# Side-chain changes in a minibinder against a DUF2199 domain-containing protein

This site on a DUF2199 domain-containing protein from Micromonosporaceae posed a problem of mixed chemistry. Its helices and loops placed acids and arginines beside aromatic rings and exposed backbone. A binder had to cover the nonpolar surface while compensating polar groups for the water they lost.

Target sequence: MDEVAFFTHPNRARRPGASRRRWGIRVNGDDLRLLAAEATRDLWLAELSSEDHPELRWRFVLDQHCDLWASELATPSRLLFGEPDDDHRRSQGLWDGRVPLLGCASCGDWECWPLLAMIRVDEDTVVWSAFVQPHRKQWGELPIGPYTFDRAAYEATLAEPEALDADPGWAWSLTGDDPQT

Starting binder sequence: MSEEEVLYVAKLYLYQQYSVEAVKNAKSIAYEKGEGEYDFVMAILYKDASDKNSPLIYNVILVSREEPMISKVKVFEDLEEALAWSEEQKKQ

Computed backbone of the complex, before any changes:
């Protein structure tokens, strides 16, 4: 069985009074944003293989996604059970029954650059599979998962996500180091 | 935020929304420091990335100074409209 841990954290430093929280995801101890970055690094490099792109760094690949808003995934939302919300008609037409697990880091919204997955819920398990970037259909299914979670454990972390004081991804986004150097 | 960081955020968006060729072959990607909460990037792309005679598309991108994130983006097919909208945003 794979392990998932949900957590919440503040949005990155915004002006005082902005208190909306983001919904974080760890799978087997790894932040899903990092797993997505690792899965897409070579795909980005293949698109740029014929030219120099000094601005294309590991930081660029790491910075593709942000966490979704907690209000969109927390109970009573059914997205994490594979049931698209009131935007369902639009999502179904574009996403073939998949739901977003991550959003777009550049704009803070889901539809620009989501990470989508199929979520199937059985009596005892929840399965995440068929991860895609819909804005890069030529990338095909991404090498993320599949993951099989114990349903009781999944529902427990969903009901009581750990509230963190800061975005744990803050550290990697600040380094900007190219892992090849 | 420095000019380099503002351009980085804008390019992150551009590579996500357009083909890599379209961004690489952009006519211009220009930074302008704002006086308020935002800095500005104007990205002028060819509508057909392989044809430098194709019409232009103007992306006006507002980047928040407090964190590396785009606050607003609007796309125009007319330079004067892009400039007018950009000036309107500077008053906010």
């Amino acid at each position: 069985m794979d392990e998932v841990a949900f957590f919440t954290h503040p949005n990155r430093a915004r002006r005082p009074g902005a208190s909306r929280r983001r919904w974080g995801i760890r799978v087997n101890g790894d932040d899903l944003r990092l797993l997505a970055a690792e899965a897409t690094r070579d795909l980005w490099l293949a698109e740029l293989s014929s030219e120099d792109h000094p601005e294309l760094r590991w930081r660029f690949v790491l910075d593709q996604h942000c966490d979704l808003w907690a209000s969109e995934l927390a109970t009573p939302s059914r997205l994490l059970f594979g049931e698209p919300d009131d935007d369902h008609r639009r999502s179904q037409g574009l996403w073939d029954g998949r739901v977003p697990l991550l959003g777009c880091a550049s704009c803070g919204d889901w539809e620009c650059w989501p990470l989508l997955a199929m979520i199937r819920v059985d009596e005892d398990t929840v399965v995440w599979s068929a991860f895609v970037q819909p804005h890069r259909k030529q990338w095909g299914e991404l090498p993320i998962g599949p993951y099989t979670f114990d349903r009781a454990a999944y529902e427990a972390t969903l009901a009581e996500p750990e509230a963190l004081d800061a975005d744990p991804g803050w550290a990697w986004s600040l380094t900007g180091d190219d892992p090849q150097t | 935020m420095s000019e380099e960081e503002v351009l980085y955020v804008a390019k992150l968006y551009l590579y996500q929304q357009y083909s890599v060729e379209a961004v690489k072959n952009a006519k211009s990607i220009a930074y302008e420091k704002g006086e308020g909460e935002y800095d500005f990037v104007m990205a002028i792309l060819y509508k057909d990335a392989s044809d430098k005679n194709s019409p232009l598309i103007y992306n006006v991108i507002l980047v928040s100074r407090e964190e590396p994130m785009i606050s607003k983006v609007k796309v125009f097919e007319d330079l004067e409209e892009a400039l007018a909208w950009s000036e309107e945003q500077k008053k906010q």

All structures and binding outcomes here were predicted by computer, not measured.

In the starting design, the binder's first helix lay against target Arg59, Phe60, Asp63 and Gln64. Its second helix met target Glu47 and Leu48, and its fourth strand made a backbone hydrogen bond with target Ser106. Each mutant was built from, and compared with, the best design so far, called the template.

## Gln16Asn/Glu88Lys

Gln16Asn/Glu88Lys was predicted to leave binding about the same, so the template was kept. In the first helix, binder Gln16 had hydrogen-bonded to target Gln64 and Ser106 and rested against Trp113. The shorter asparagine kept only the tryptophan contact, while binder position 88, in the third helix, had no lasting contact either way. New interactions elsewhere, including a salt bridge from binder Lys24 to target Asp52, may have compensated.

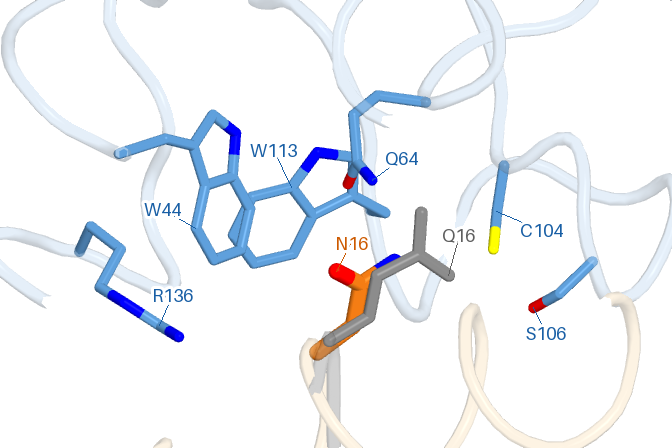
Gln16Asn near target Gln64, Ser106 and Trp113, with the old side chain gray, the new one orange and target residues blue. Dashes in these pictures mark polar contacts in a single prediction; the text follows the consensus of the predictions, so the two can differ.

## Gln16Tyr/Val20Lys

Gln16Tyr/Val20Lys was predicted to bind far worse and was dropped. Binder Val20, in the second helix, had sat against target Glu47 and Leu48. The mutant could not be placed reliably on the target, so crowding by the larger side chains was only a possible explanation.

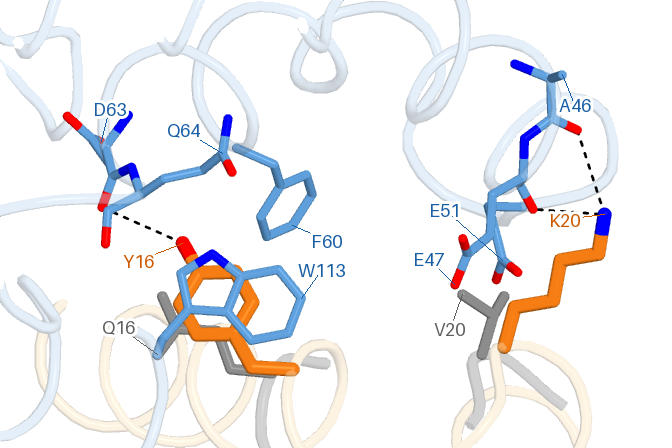
Gln16Tyr/Val20Lys with target Glu47, Phe60, Gln64 and Trp113.

## Gln16Gly/Val20Ser

Gln16Gly/Val20Ser gave a large predicted gain and became the template. Glycine gave up the glutamine's hydrogen bonds and only grazed the target around Trp113. Serine stayed against target Glu47 and added a hydrogen bond that valine's side chain could not make. Binder Tyr18 also gained a backbone hydrogen bond to target Arg136, and binder Lys24 bonded to the backbone of target Glu47. Smaller residues may have let the binder settle closer, though neither change was tested alone.

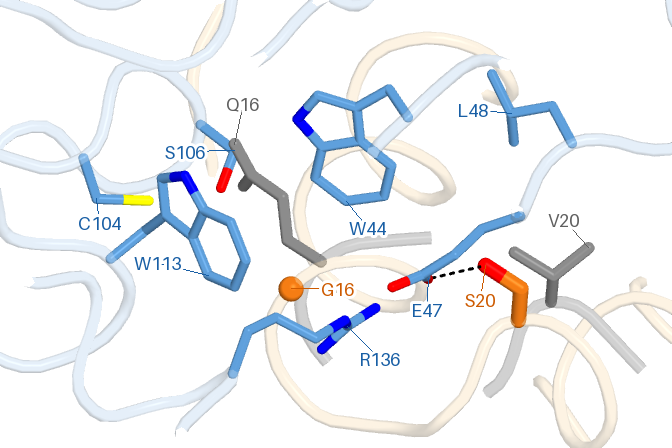
Gln16Gly/Val20Ser with target Glu47, Leu48, Trp113 and Arg136.

## Ser20Arg/Glu67Arg

Ser20Arg/Glu67Arg was expected to reduce affinity sharply and was discarded. No dependable bound structure emerged. In the template, binder Ser20 bonded to target Glu47, and binder Glu67 lay in a loop against target Ala13 and Arg15. Excess bulk at the first position or charge repulsion at the second could have been responsible.

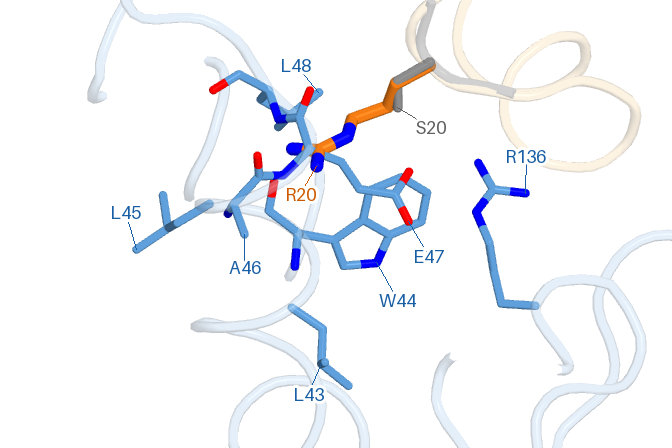
Ser20Arg, laid onto the template's pose, with target Trp44, Glu47, Leu48 and Arg136.

## Gln17Ser

Gln17Ser was predicted to impair binding, and glutamine stayed. From the end of the first helix, binder Gln17 had touched target Cys112 and hydrogen-bonded to its backbone. Serine made no persistent contact, probably because it was too short to span the gap.

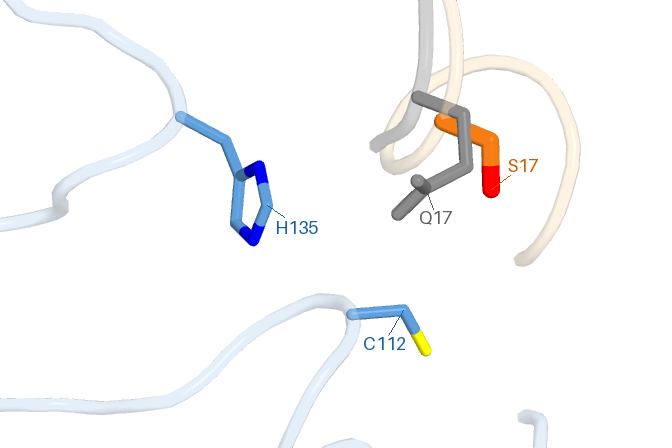
Gln17Ser with target Cys112 and His135.

## Ser20Ala

Ser20Ala was expected to hurt binding and was not kept. Alanine still touched target Glu47 but could not hydrogen-bond to it. Because the change removed only a hydroxyl, it suggested that this bond mattered beyond the serine's small size.

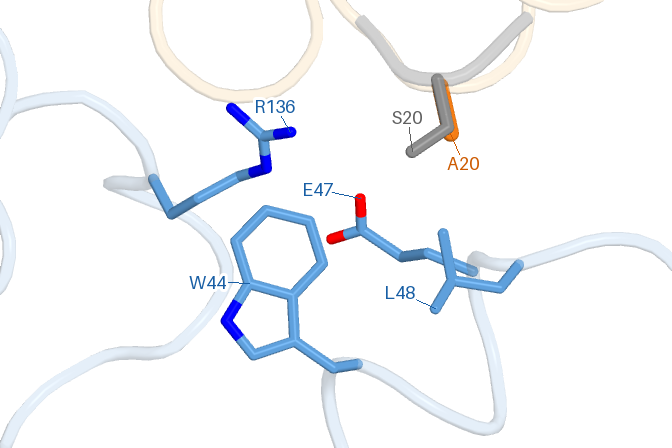
Ser20Ala with target Trp44, Glu47 and Leu48.

## Leu12Arg

Leu12Arg was predicted to improve binding and was carried forward. In the first helix, leucine had lain against target Phe60 and Ser106. Arginine kept the Phe60 contact, reached target Ala105, formed a salt bridge with Asp63 and hydrogen-bonded to Ser106. The backbone of binder Tyr13 also gained a bond to that serine. Arginine's hydrocarbon stem apparently stood in for leucine, while its charged tip satisfied the polar groups beside the ring.

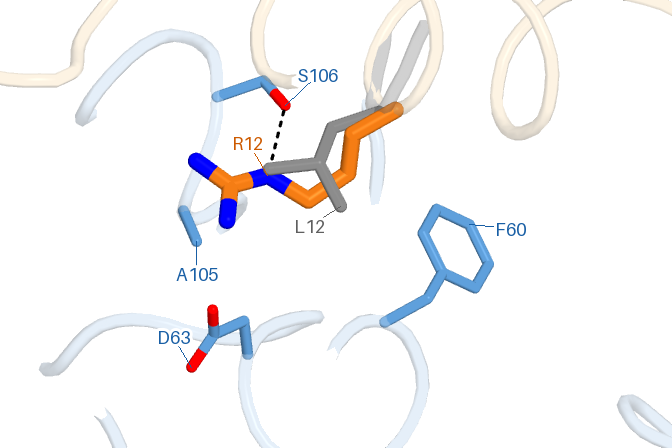
Leu12Arg with target Phe60, Asp63, Ala105 and Ser106.

## Glu66Val/Pro68Gly

Glu66Val/Pro68Gly was expected to enhance affinity, and both changes entered the template. The binder's loop glutamate had only brushed target Arg14, whereas valine rested against Arg15. In the fourth strand, glycine lost the proline's faint contact with target Ala105. Elsewhere, binder Val9 met target Ser106, and binder Arg12 bonded to the backbone of target Asp63. Better loop packing or a more flexible strand might have helped, but the two could not be separated.

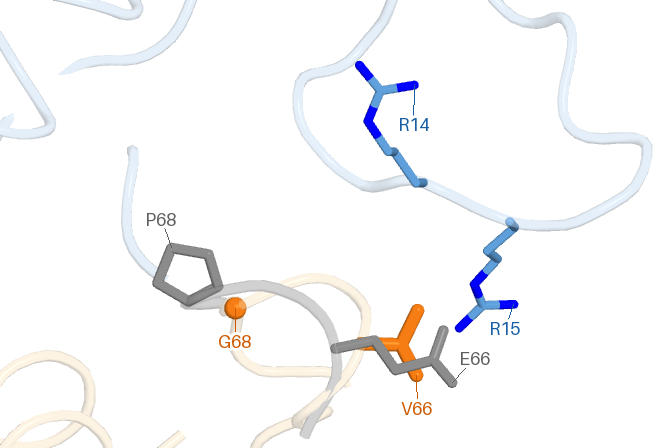
Glu66Val/Pro68Gly with target Arg14 and Arg15.

## Gly16Tyr

Gly16Tyr brought a large predicted loss and was rejected. Where glycine had hardly met the target, tyrosine contacted Trp44, Cys104 and Trp113 and bonded to the Gln64 backbone. However, hydrogen bonds from binder Tyr8 to target Phe60 and from binder Tyr13 to target Ser106 disappeared. The ring probably made its own contacts at the cost of displacing the helix.

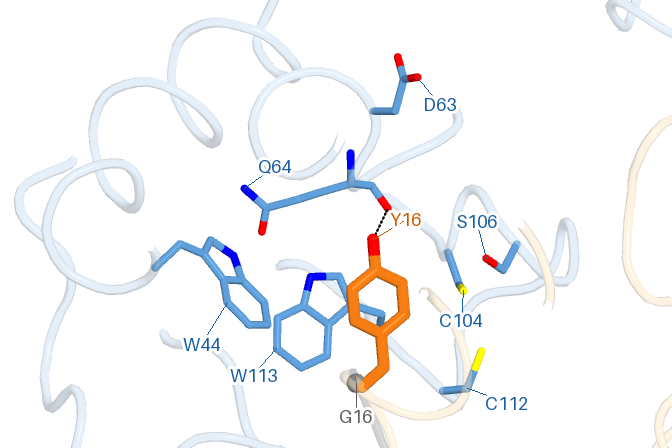
Gly16Tyr with target Trp44, Gln64, Cys104 and Trp113.

## Val9Ser/Arg12Trp

Val9Ser/Arg12Trp was predicted to impair binding severely, and the template stood. Tryptophan reached target Trp44, Phe60 and Trp113 but lacked arginine's salt bridge to Asp63 and hydrogen bond to Ser106. At binder position 9, serine lost the valine's backbone bond to target Ser106 and most of its contact there. Added aromatic surface seemingly could not repay these combined losses.

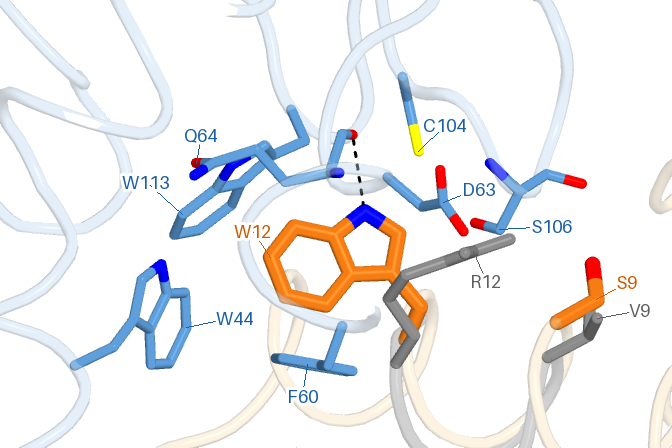
Val9Ser/Arg12Trp with target Trp44, Phe60, Asp63, Ser106 and Trp113.

## Ser20His

The Ser20His mutant was predicted to bind much worse and was set aside. Histidine touched target Glu47 and Leu48, but it exchanged serine's hydrogen bond for one to the Glu47 backbone, which binder Lys24 no longer bonded to. The ring may have been too bulky to preserve the second helix's fit.

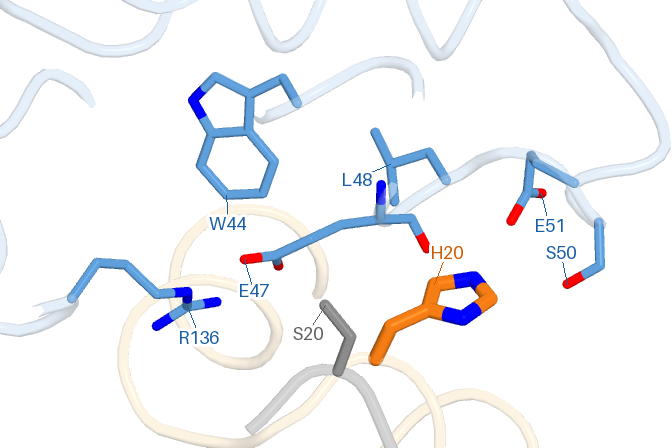
Ser20His with target Glu47, Leu48 and Arg136.

## Gly16Gln/Met69Leu

Gly16Gln/Met69Leu made little predicted difference and was not adopted. Glutamine recovered its hydrogen bonds to target Gln64 and Ser106. In the fourth strand, leucine settled against target Cys107 and Gly108, where methionine had made only glancing contacts. Binder Val9, meanwhile, lost its hold on target Ser106, so gains and losses may have cancelled. The result hinted that glycine was not essential to the earlier predicted gain, though the leucine could have masked a cost.

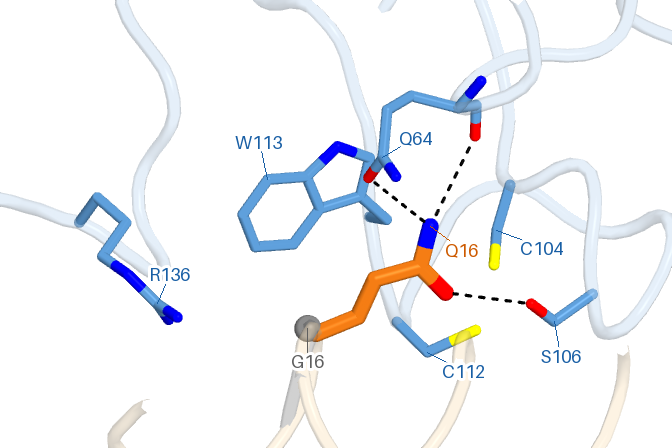
Gly16Gln with target Gln64, Ser106 and Trp113.

## Val9Ile/Ile70Phe

Val9Ile/Ile70Phe was expected to hurt binding badly, and neither change was kept. Phenylalanine preserved the strand's backbone bond to target Ser106 and extended to Cys107 and Cys112. Binder Ile9, however, scarcely reached that serine, and binder Tyr13 lost its backbone bond to it. One or both larger side chains may have pushed the first helix off this target loop.

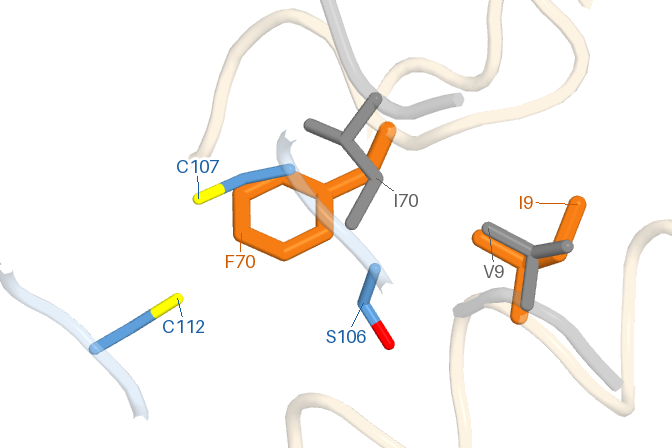
Val9Ile/Ile70Phe with target Ser106, Cys107 and Cys112.

## Tyr8Leu/Ser20Asp

With Tyr8Leu/Ser20Asp, the predicted loss was large and the template was retained. Binder Tyr8 had lain against target Arg59 and Phe60 and hydrogen-bonded to their backbones, while leucine merely touched Arg59. Aspartate lost serine's bond to target Glu47 and put a negative charge beside that acid. Either change could have accounted for the result.

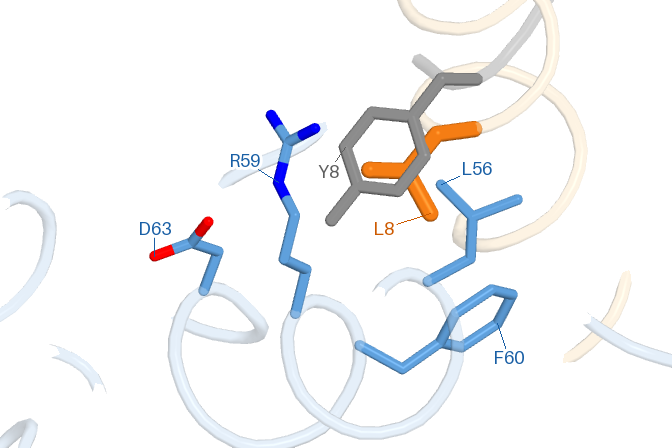
Tyr8Leu with target Leu56, Arg59, Phe60 and Asp63.

## Arg12Thr/Gly16Asn

Arg12Thr/Gly16Asn was expected to reduce affinity greatly and was dropped. Threonine kept only the contact with target Phe60. Asparagine bonded to target Gln64 and touched Trp113, but binder Val9 and Tyr13 lost their backbone bonds to target Ser106. Since asparagine had seemed tolerated in an earlier background, losing arginine was the likelier cause, although this was not isolated.

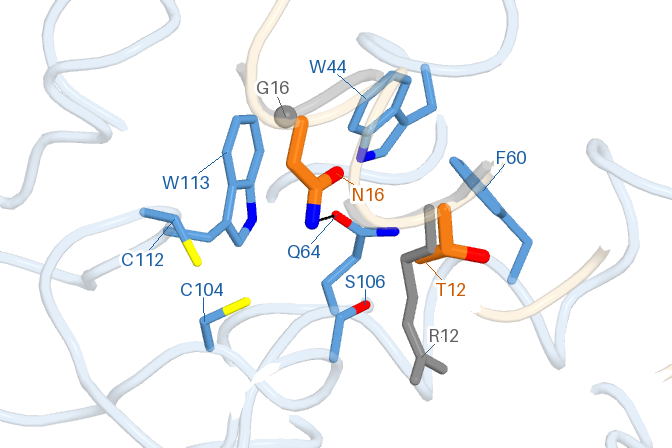
Arg12Thr/Gly16Asn with target Phe60, Gln64, Ser106 and Trp113.

## Leu12Arg/Gln16Gly/Val20Ser/Glu66Val/Pro68Gly

The best design of the series carried these five changes. It was predicted to bind far better than the start, and its interface was modelled with confidence.

Final binder sequence: MSEEEVLYVAKRYLYGQYSSEAVKNAKSIAYEKGEGEYDFVMAILYKDASDKNSPLIYNVILVSRVEGMISKVKVFEDLEEALAWSEEQKKQ

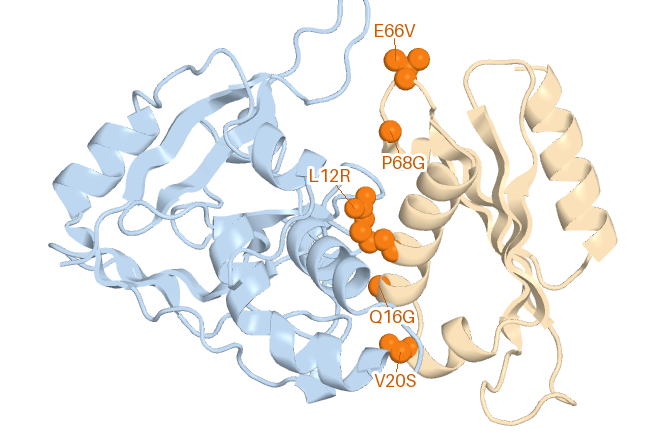
The final complex, with the target pale blue, the binder pale orange and side chains that differ from the start as orange spheres.

The predictions favored arginine at binder position 12, bridging target Phe60, Asp63 and Ser106. They also favored glutamine at 17, long enough to reach the backbone of target Cys112, and serine at 20, offering a small hydroxyl to target Glu47. Single changes supported each of these.

Evidence from paired changes was less direct. It favored binder Tyr8 against target Arg59 and Phe60, binder Val9 and Ile70 at target Ser106, and the binder pair Val66 and Gly68, with the valine against target Arg15. In the final model, binder Glu37 and Glu67 formed salt bridges with that arginine. Binder position 16 accepted glycine and apparently glutamine.

The predictions disfavored tyrosine at binder position 16, bulky or charged residues at 20, and mutants that gave up Arg12. Larger side chains that added contacts of their own fared poorly when the surrounding hydrogen bonds were lost.